Nanobody recognition of mouse group 10 secretory phospholipase A2

The target is mouse group 10 secretory phospholipase A2: GLLELAGTLDCVGPRSPMAYMNYGCYCGLGGHGEPRDAIDWCCYHHDCCYSRAQDAGCSPKLDRYPWKCMDHHILCGPAENKCQELLCRCDEELAYCLAGTEYHLKYLFFPSILCEKDSPKCN

The starting nanobody, numbered sequentially rather than by an antibody scheme: QLQLVESGGGLVQAGGSMRLSCAASGSLSDSMHGWHRQAPGKQRELVAAIIFDVTLYDDSVKGRFTISRDNTKNTVYLQMNSLKVEDTAVYYCARRGLLEPNGPIYWGQGTQVTVSS

Predicted complex (target, then binder):
């Protein structure tokens, strides 16, 4: 769920989860167009991950999953079902993806009209 | 209709301080807010943002500028210290609802800040 998403991002860092609330074309609620930078690509891939989990019958924004923060690393599990495993992996991949990125403040408040109509396909 | 009105700009000597205010006609509690600036011949750039209690700054103003808000007055502030000639610009406040990520950005009309050497 969103609680675990915020917690996992805060665990790894390097910045507050709030920094991604409205960033680029994909960080936040849904999106379209070409991702603007490395952070936006991380969010694009995370959106794809959540879409696959939804197709499997999970509720990414609501489903709870077990995890812990160990010295800035995410430890998923133990999972009781496939959704808990899938969702923790999605959030873990996002957290580590974001940790390797440079933040570009110009993409915060990014106008959705500047995001192209077509999106890359999820793989 | 949401209205944003900037005030507090003017002329100041390099090294000086200035506080900009952005009064909103509605509640600030469910919005992200930012201060943008535009120097002559340059693109408008975001220099500070506030989302709940989290503040974010462009590297060019980090340590010198402080964004804050007062929800009881529906006002967002930009405290600018150690001002440089390079800070000369029109400063705009901006707002977007947190629950409307594809919604419009609301802009003020801007306030001129001029830093003299």
């Amino acid at each position: 769920g969103l609680l675990e998403l915020a917690g996992t991002l805060d665990c790894v860092g390097p910045r507050s989860p709030m920094a991604y609330m409205n960033y680029g074309c994909y960080c936040g609620l849904g999106g379209h167009g070409e991702p603007r930078d490395a952070i936006d690509w991380c969010c694009y891939h995370h959106d794809c991950c959540y879409s696959r989990a939804q197709d499997a019958g999970c509720s990414p924004k609501l489903d709870r999953y077990p995890w812990k923060c160990m010295d800035h690393h995410i430890l998923c599990g133990p999972a009781e079902n496939k959704c808990q495993e899938l969702l923790c992996r999605c959030d873990e991949e996002l957290a580590y993806c974001l940790a390797g990125t440079e933040y570009h403040l110009k993409y915060l408040f990014f106008p959705s009209i500047l995001c192209e109509k077509d999106s890359p396909k999820c793989n | 209709q949401l209205q944003l009105v900037e005030s507090g700009g003017g002329l100041v000597q390099a090294g000086g301080s200035m506080r900009l205010s952005c009064a909103a006609s509605g509640s600030l509690s469910d919005s992200m807010h930012g201060w943008h600036r535009q120097a002559p011949g340059k693109q408008r750039e975001l220099v500070a943002a506030i989302i709940f209690d989290v503040t974010l700054y462009d590297d060019s103003v980090k340590g010198r500028f402080t964004i804050s808000r007062d929800n009881t007055k529906n006002t967002v502030y930009l405290q600018m210290n150690s001002l440089k000639v390079e800070d000369t610009a029109v400063y705009y406040c901006a707002r977007r609802g947190l629950l409307e990520p594809n919604g419009p950005i609301y802009w003020g009309q801007g306030t001129q800040v001029t830093v003299s050497s």

All structures and binding effects here are predictions from computed interfaces, not measurements.

The first design makes the binder replacements Met32→Ile and Asn102→Asp. Met32, in CDR1, rests against target Asn22, Leu108 and Phe109, while Asn102, in CDR3, grazes target Ser112. In this variant, the predicted interaction is strengthened, and it becomes the running best. Ile32 keeps the hydrophobic contacts, Asp102 settles against Ser112, and binder Ala94 reaches Phe109. A closer fit at either site could be responsible.

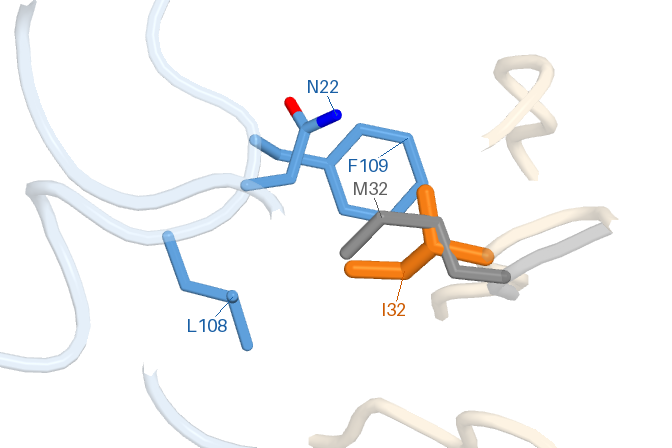
Met32→Ile beside Asn22, Leu108 and Phe109, with the old side chain gray, the new orange and target residues blue. Throughout, dashed lines are the polar contacts of just the one model drawn; the text follows the consensus of the predictions, so the two can differ.

The next design combines Ile32→Glu, Tyr57→Arg and Pro101→Arg. Ile32 contacts target Leu108 and Phe109, Tyr57 in CDR2 skims target Leu105, and Pro101 in CDR3 meets target Leu29. In predicted binding, this is a step backward. Glu32 hydrogen-bonds to target Asn22 but leaves Leu108, and Arg101 bonds to the target backbone at Gly24 and Cys27. These bonds may not repay the cost of stripping water from charged groups.

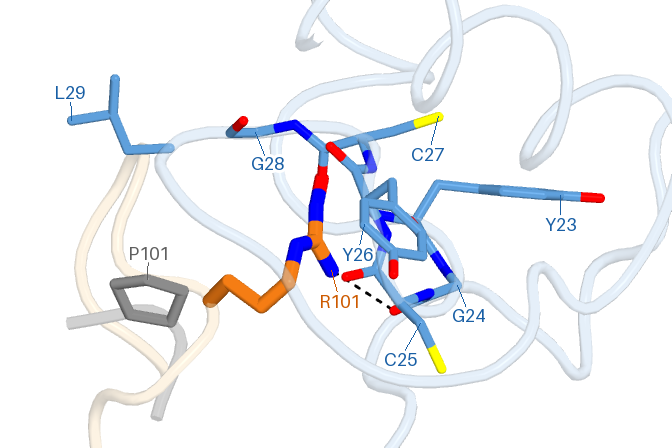
Pro101→Arg beside the target loop from Tyr23 to Leu29.

Val54→Leu alters a CDR2 contact with target Ser16 and Met18, while Leu99→Gly and Pro101→Leu alter CDR3 contacts with target Leu29. The variant is expected to bind better, and all three replacements are kept. Leu54 adds target Ala19, Gly99 makes backbone hydrogen bonds to target Asn22 and Leu29, and Leu101 spreads over target Asn22 and Tyr26 through Leu29. Glycine plausibly lets the loop approach closely while the leucines fill space.

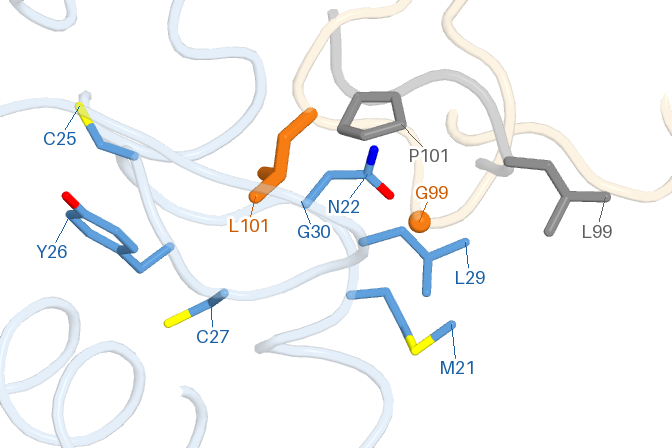
Pro101→Leu and Leu99→Gly near target Asn22, Tyr26, Cys27 and Leu29.

Arg96→Lys and Leu101→Asn follow in CDR3. Arg96 lies against target Phe109 and bonds to the backbone of neighboring Phe110; Leu101 covers the target loop around Cys27. The modelled interaction is preserved, and the running best stands. Lys96 reproduces the arginine's contacts, while Asn101 trades some packing for hydrogen bonds to the target backbone at Leu29 and Gly30, apparently an even exchange.

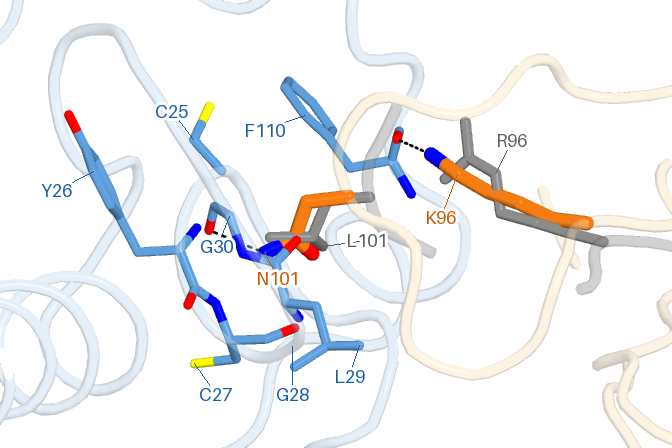
Leu101→Asn and Arg96→Lys with target Cys25 through Gly30 and Phe110.

Another design joins Gly34→Ile in CDR1, Leu56→Phe in CDR2 and Ile105→Trp in CDR3. Gly34 grazes target Phe109, Ile105 leans on it, and Leu56 meets target Tyr103. Predicted binding takes a large step backward. No reliable binding arrangement emerges, so crowding by the larger side chains is only a conjecture.

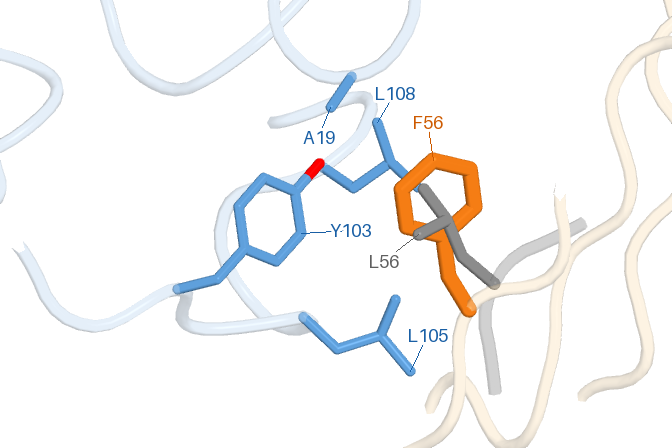
Leu56→Phe among target Ala19, Tyr103, Leu105 and Leu108.

Leu54→Glu and Leu101→Lys change the leucines lying on the target's Met18 patch and Cys27 loop, respectively. This variant is predicted to bind worse. Glu54 retains only target Ser16, while Lys101 bonds to the target backbone at Tyr23, Gly24 and Cys27. Lost hydrophobic contact, a partly buried charge or both could explain the decline.

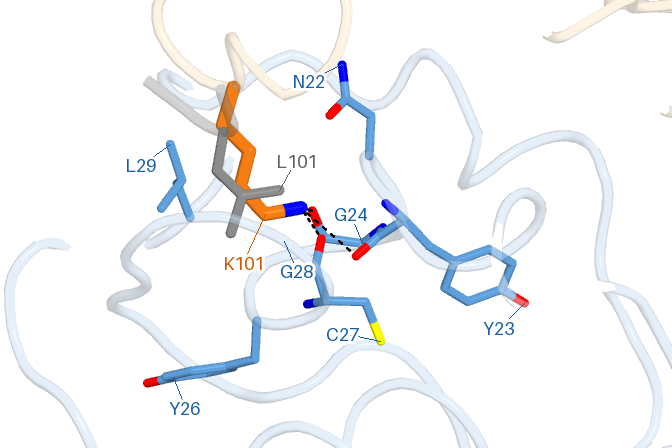
Leu101→Lys beside target Tyr23, Gly24, Tyr26 and Cys27.

Gly34→Asp, Arg96→Glu and Leu101→Ile alter two neighbors of target Phe109 and the leucine on the target's Cys27 loop. The computed interaction is greatly weakened. There is no dependable arrangement to interpret, though acidic groups may be poorly accommodated beside the nonpolar ring.

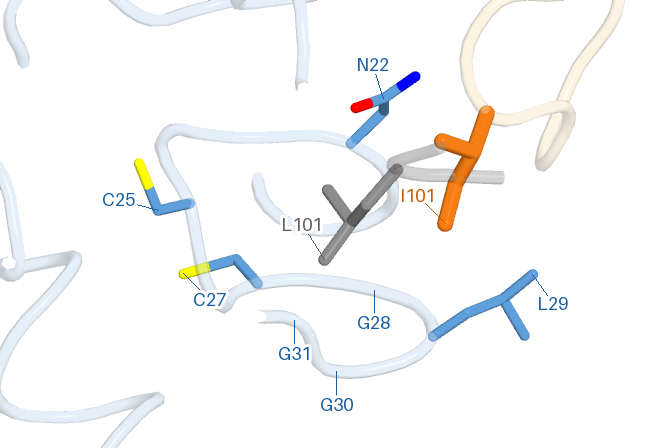
Leu101→Ile near target Asn22, Cys27, Gly28 and Leu29.

Arg96→Gln with Leu101→Asn revisits the contacts with target Phe109, Phe110 and the Cys27 loop. In predicted binding this is an improvement, and both replacements enter the running best. Gln96 gives up the Phe110 bond, stays against Phe109 and hydrogen-bonds to target Asn22. Asn101 bonds to the target backbone at Cys25, Leu29 and Gly30. Only position 96 distinguishes this design from the Lys96 variant, so glutamine appears to make the difference, perhaps through its Asn22 bond.

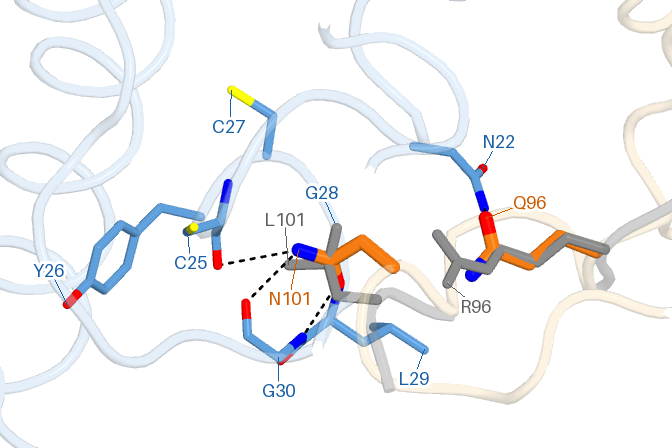
Leu101→Asn and Arg96→Gln with target Asn22 and Cys25 through Gly30.

Leu98→Ile and Glu100→Tyr come next in CDR3, where Leu98 touches target Met21 and Glu100 brushes target Asn22 and Leu29. The variant is expected to bind about equally and is not retained. Ile98 keeps Met21, now joined by binder Ile51, and Tyr100 rests on Leu29. The added contacts bring no evident benefit.

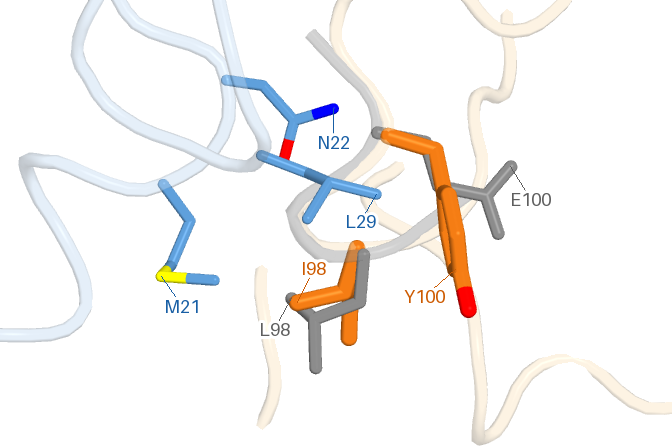
Leu98→Ile and Glu100→Tyr beside target Met21, Asn22 and Leu29.

Ser31→Tyr changes a CDR1 residue with no lasting target contact, and Asn101→Leu changes one bonded to the target backbone. The predicted interaction is preserved, leaving the running best unchanged. Tyr31 remains unengaged, Leu101 recovers its broad contact, and binder Asp102 bonds to target His32. Packing again seems to substitute for hydrogen bonding at 101.

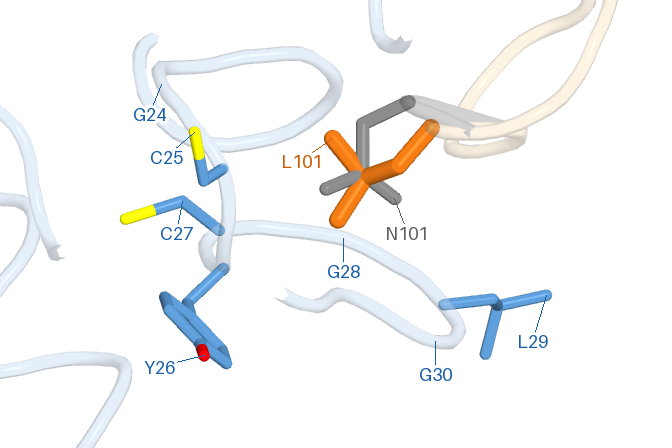
Asn101→Leu along target Gly24 through Gly30.

Gly97→Leu accompanies Glu100→Tyr. Gly97 bonds through its backbone to target Asn22, which Glu100 only skims. For modelled binding this is neither a gain nor a loss, and neither replacement is kept. Tyr100 again meets target Leu29, and Leu97 maintains the bond, presumably because it requires no particular side chain.

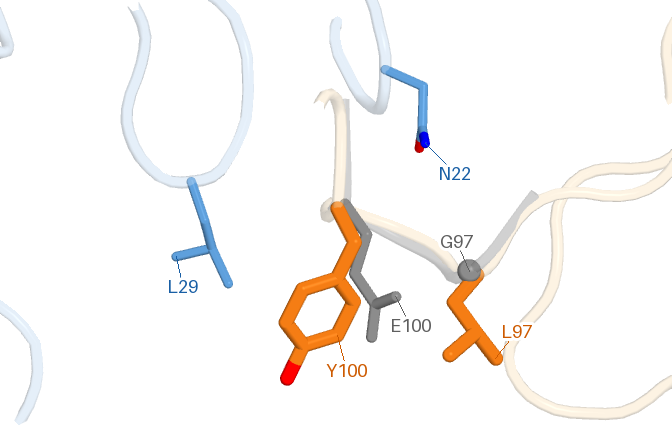
Glu100→Tyr and Gly97→Leu near target Asn22 and Leu29.

Gly34→Pro, Arg95→Asp and Asp102→Gly are made together. Gly34 and CDR3's Arg95 lightly touch target Phe109; Asp102 contacts target Gly30 and bonds through its backbone to target Ser112. The variant is predicted to bind far worse. No convincing complex forms in the model, leaving the cause open, although proline and glycine could both change the backbone's shape.

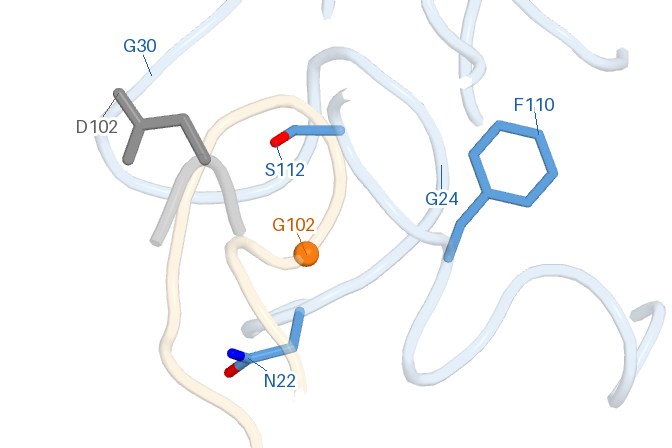
Asp102→Gly, overlaid on the earlier design's pose, near target Gly30 and Ser112.

Gly97→Leu and Leu98→Ile are now paired, at residues contacting target Asn22 and Met21, respectively. The computed interaction is preserved, and the running best stays. Both contacts survive and binder Ile51 also reaches Met21, suggesting tolerance at both positions.

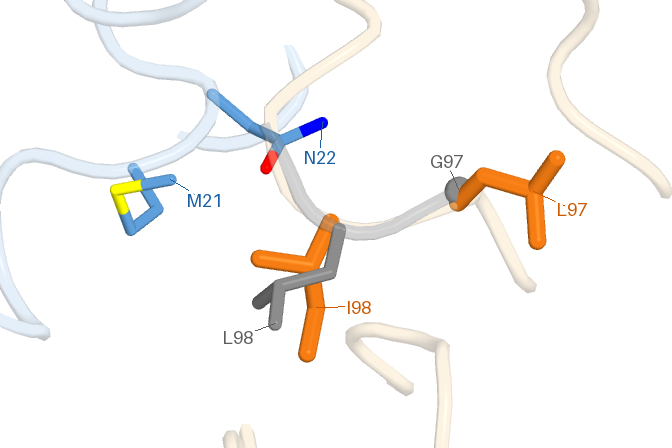
Leu98→Ile and Gly97→Leu beside target Met21 and Asn22.

Ser31→Tyr, Leu98→Ile and Asn101→Leu change, in turn, an unengaged residue, the partner of target Met21 and a partner of the target backbone. Predicted binding neither gains nor loses, and none is carried forward. The new side chains behave as before. Binder Gly99 gains a backbone bond to Met21 while binder Ile105 leaves target Pro111, changes that may offset each other.

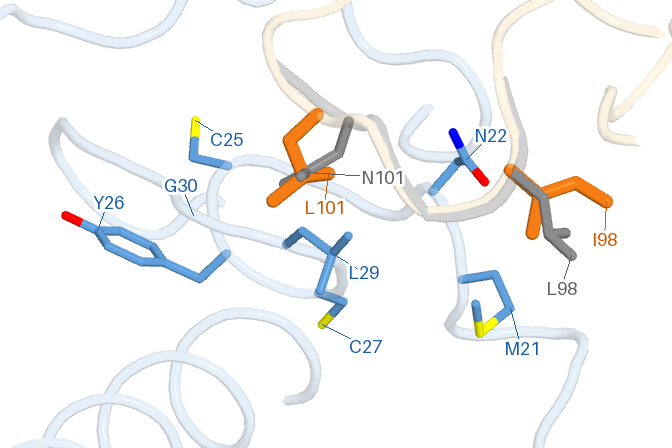
Asn101→Leu and Leu98→Ile near target Met21, Asn22, Cys27 and Leu29.

Leu56→Trp and Gly99→Arg replace the leucine against target Tyr103 and the glycine bonded to target Asn22 and Leu29. The modelled interaction is severely weakened. The binder cannot be placed with confidence; either bulky side chain might obstruct its approach.

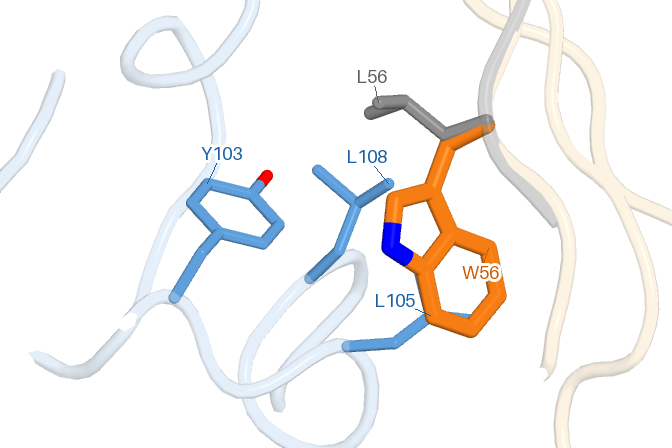
Leu56→Trp, overlaid on the earlier design's pose, beside target Tyr103, Leu105 and Leu108.

Asp30→Gly and His33→Phe both fall in CDR1. Asp30 has no stable target partner, and His33 grazes target Phe109. The variant is expected to bind about equally and is set aside. Although binder Ile51 gains target Leu108, both new residues stay peripheral, which probably explains the tolerance.

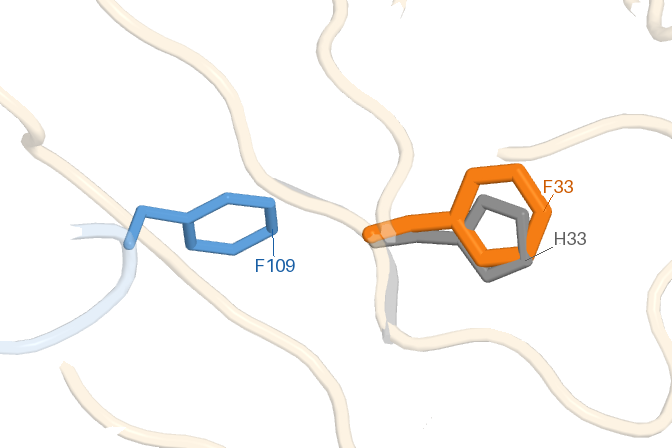
His33→Phe near target Phe109.

Gly99→Val and Ile105→Tyr replace the glycine bonded to target Asn22 and Leu29 and the isoleucine against target Phe109 and Pro111. The predicted interaction is greatly weakened. Tyr105 bonds to the Phe109 backbone but leaves Pro111. Val99 loses the glycine's bonds, and binder Gly97 and Asn101 also part from Asn22. A branched side chain at 99 may displace the loop, though tyrosine could share responsibility.

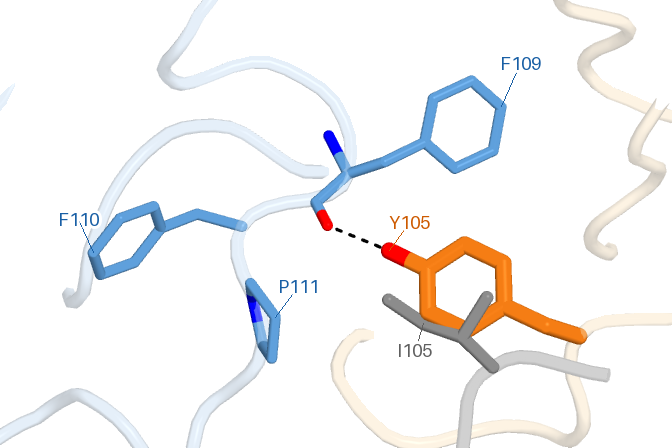
Ile105→Tyr beside target Phe109, Phe110 and Pro111.

Glu100→Tyr and Ile105→Arg alter a glancing contact with target Asn22 and Leu29 and a fuller one with target Phe109 and Pro111. In predicted binding, this is a step backward. Tyr100 meets Leu29, while Arg105 keeps the isoleucine's partners and bonds to the Phe109 backbone. Since Tyr100 is tolerated in other designs, arginine is the likelier cause, perhaps by bringing charge onto a nonpolar surface.

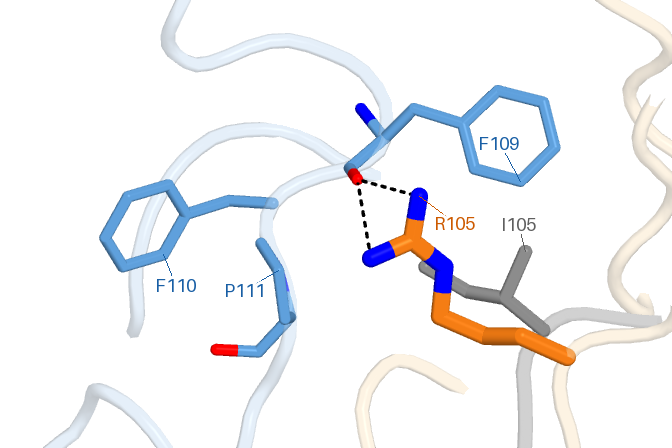
Ile105→Arg beside target Phe109, Phe110 and Pro111.

The best design overall carries Met32→Ile, Val54→Leu, Arg96→Gln, Leu99→Gly, Pro101→Asn and Asn102→Asp, and is predicted to bind far better than the start: QLQLVESGGGLVQAGGSMRLSCAASGSLSDSIHGWHRQAPGKQRELVAAIIFDLTLYDDSVKGRFTISRDNTKNTVYLQMNSLKVEDTAVYYCARQGLGENDGPIYWGQGTQVTVSS

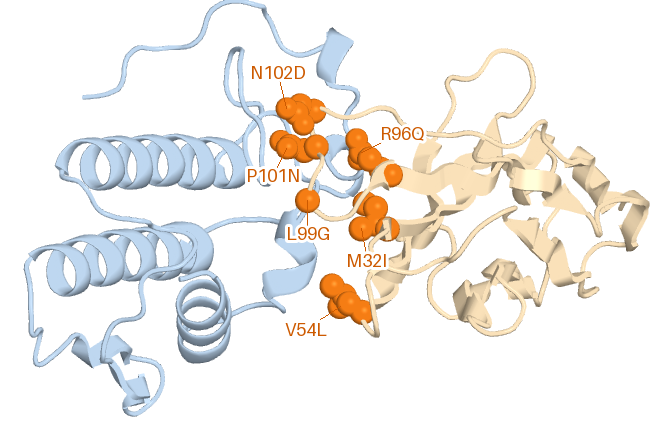
The final complex, with the target pale blue, the binder pale orange and side chains differing from the start as orange spheres.

The predictions favor a binder that covers the target's hydrophobic patches with nonpolar side chains. Binder Ile32, Ile105 and framework Leu46 gather around target Phe109, binder Ile51, Phe52 and Leu54 cover target Met18, and binder Leu56 meets target Tyr103. Along the target loop from Asn22 to Gly30, they favor a close, hydrogen-bonded CDR3, with glutamine at 96, glycine at 99 and asparagine or leucine at 101. Binder positions 30, 31, 33, 97, 98 and 100 tolerate the replacements tried.

The predictions disfavor designs that put charge at 32, 54, 101 or 105, place large aromatics at 56 or 105, or replace Gly34 or Gly99, although each caution rests on combined replacements. A new hydrogen bond to the target backbone does not by itself secure better predicted binding.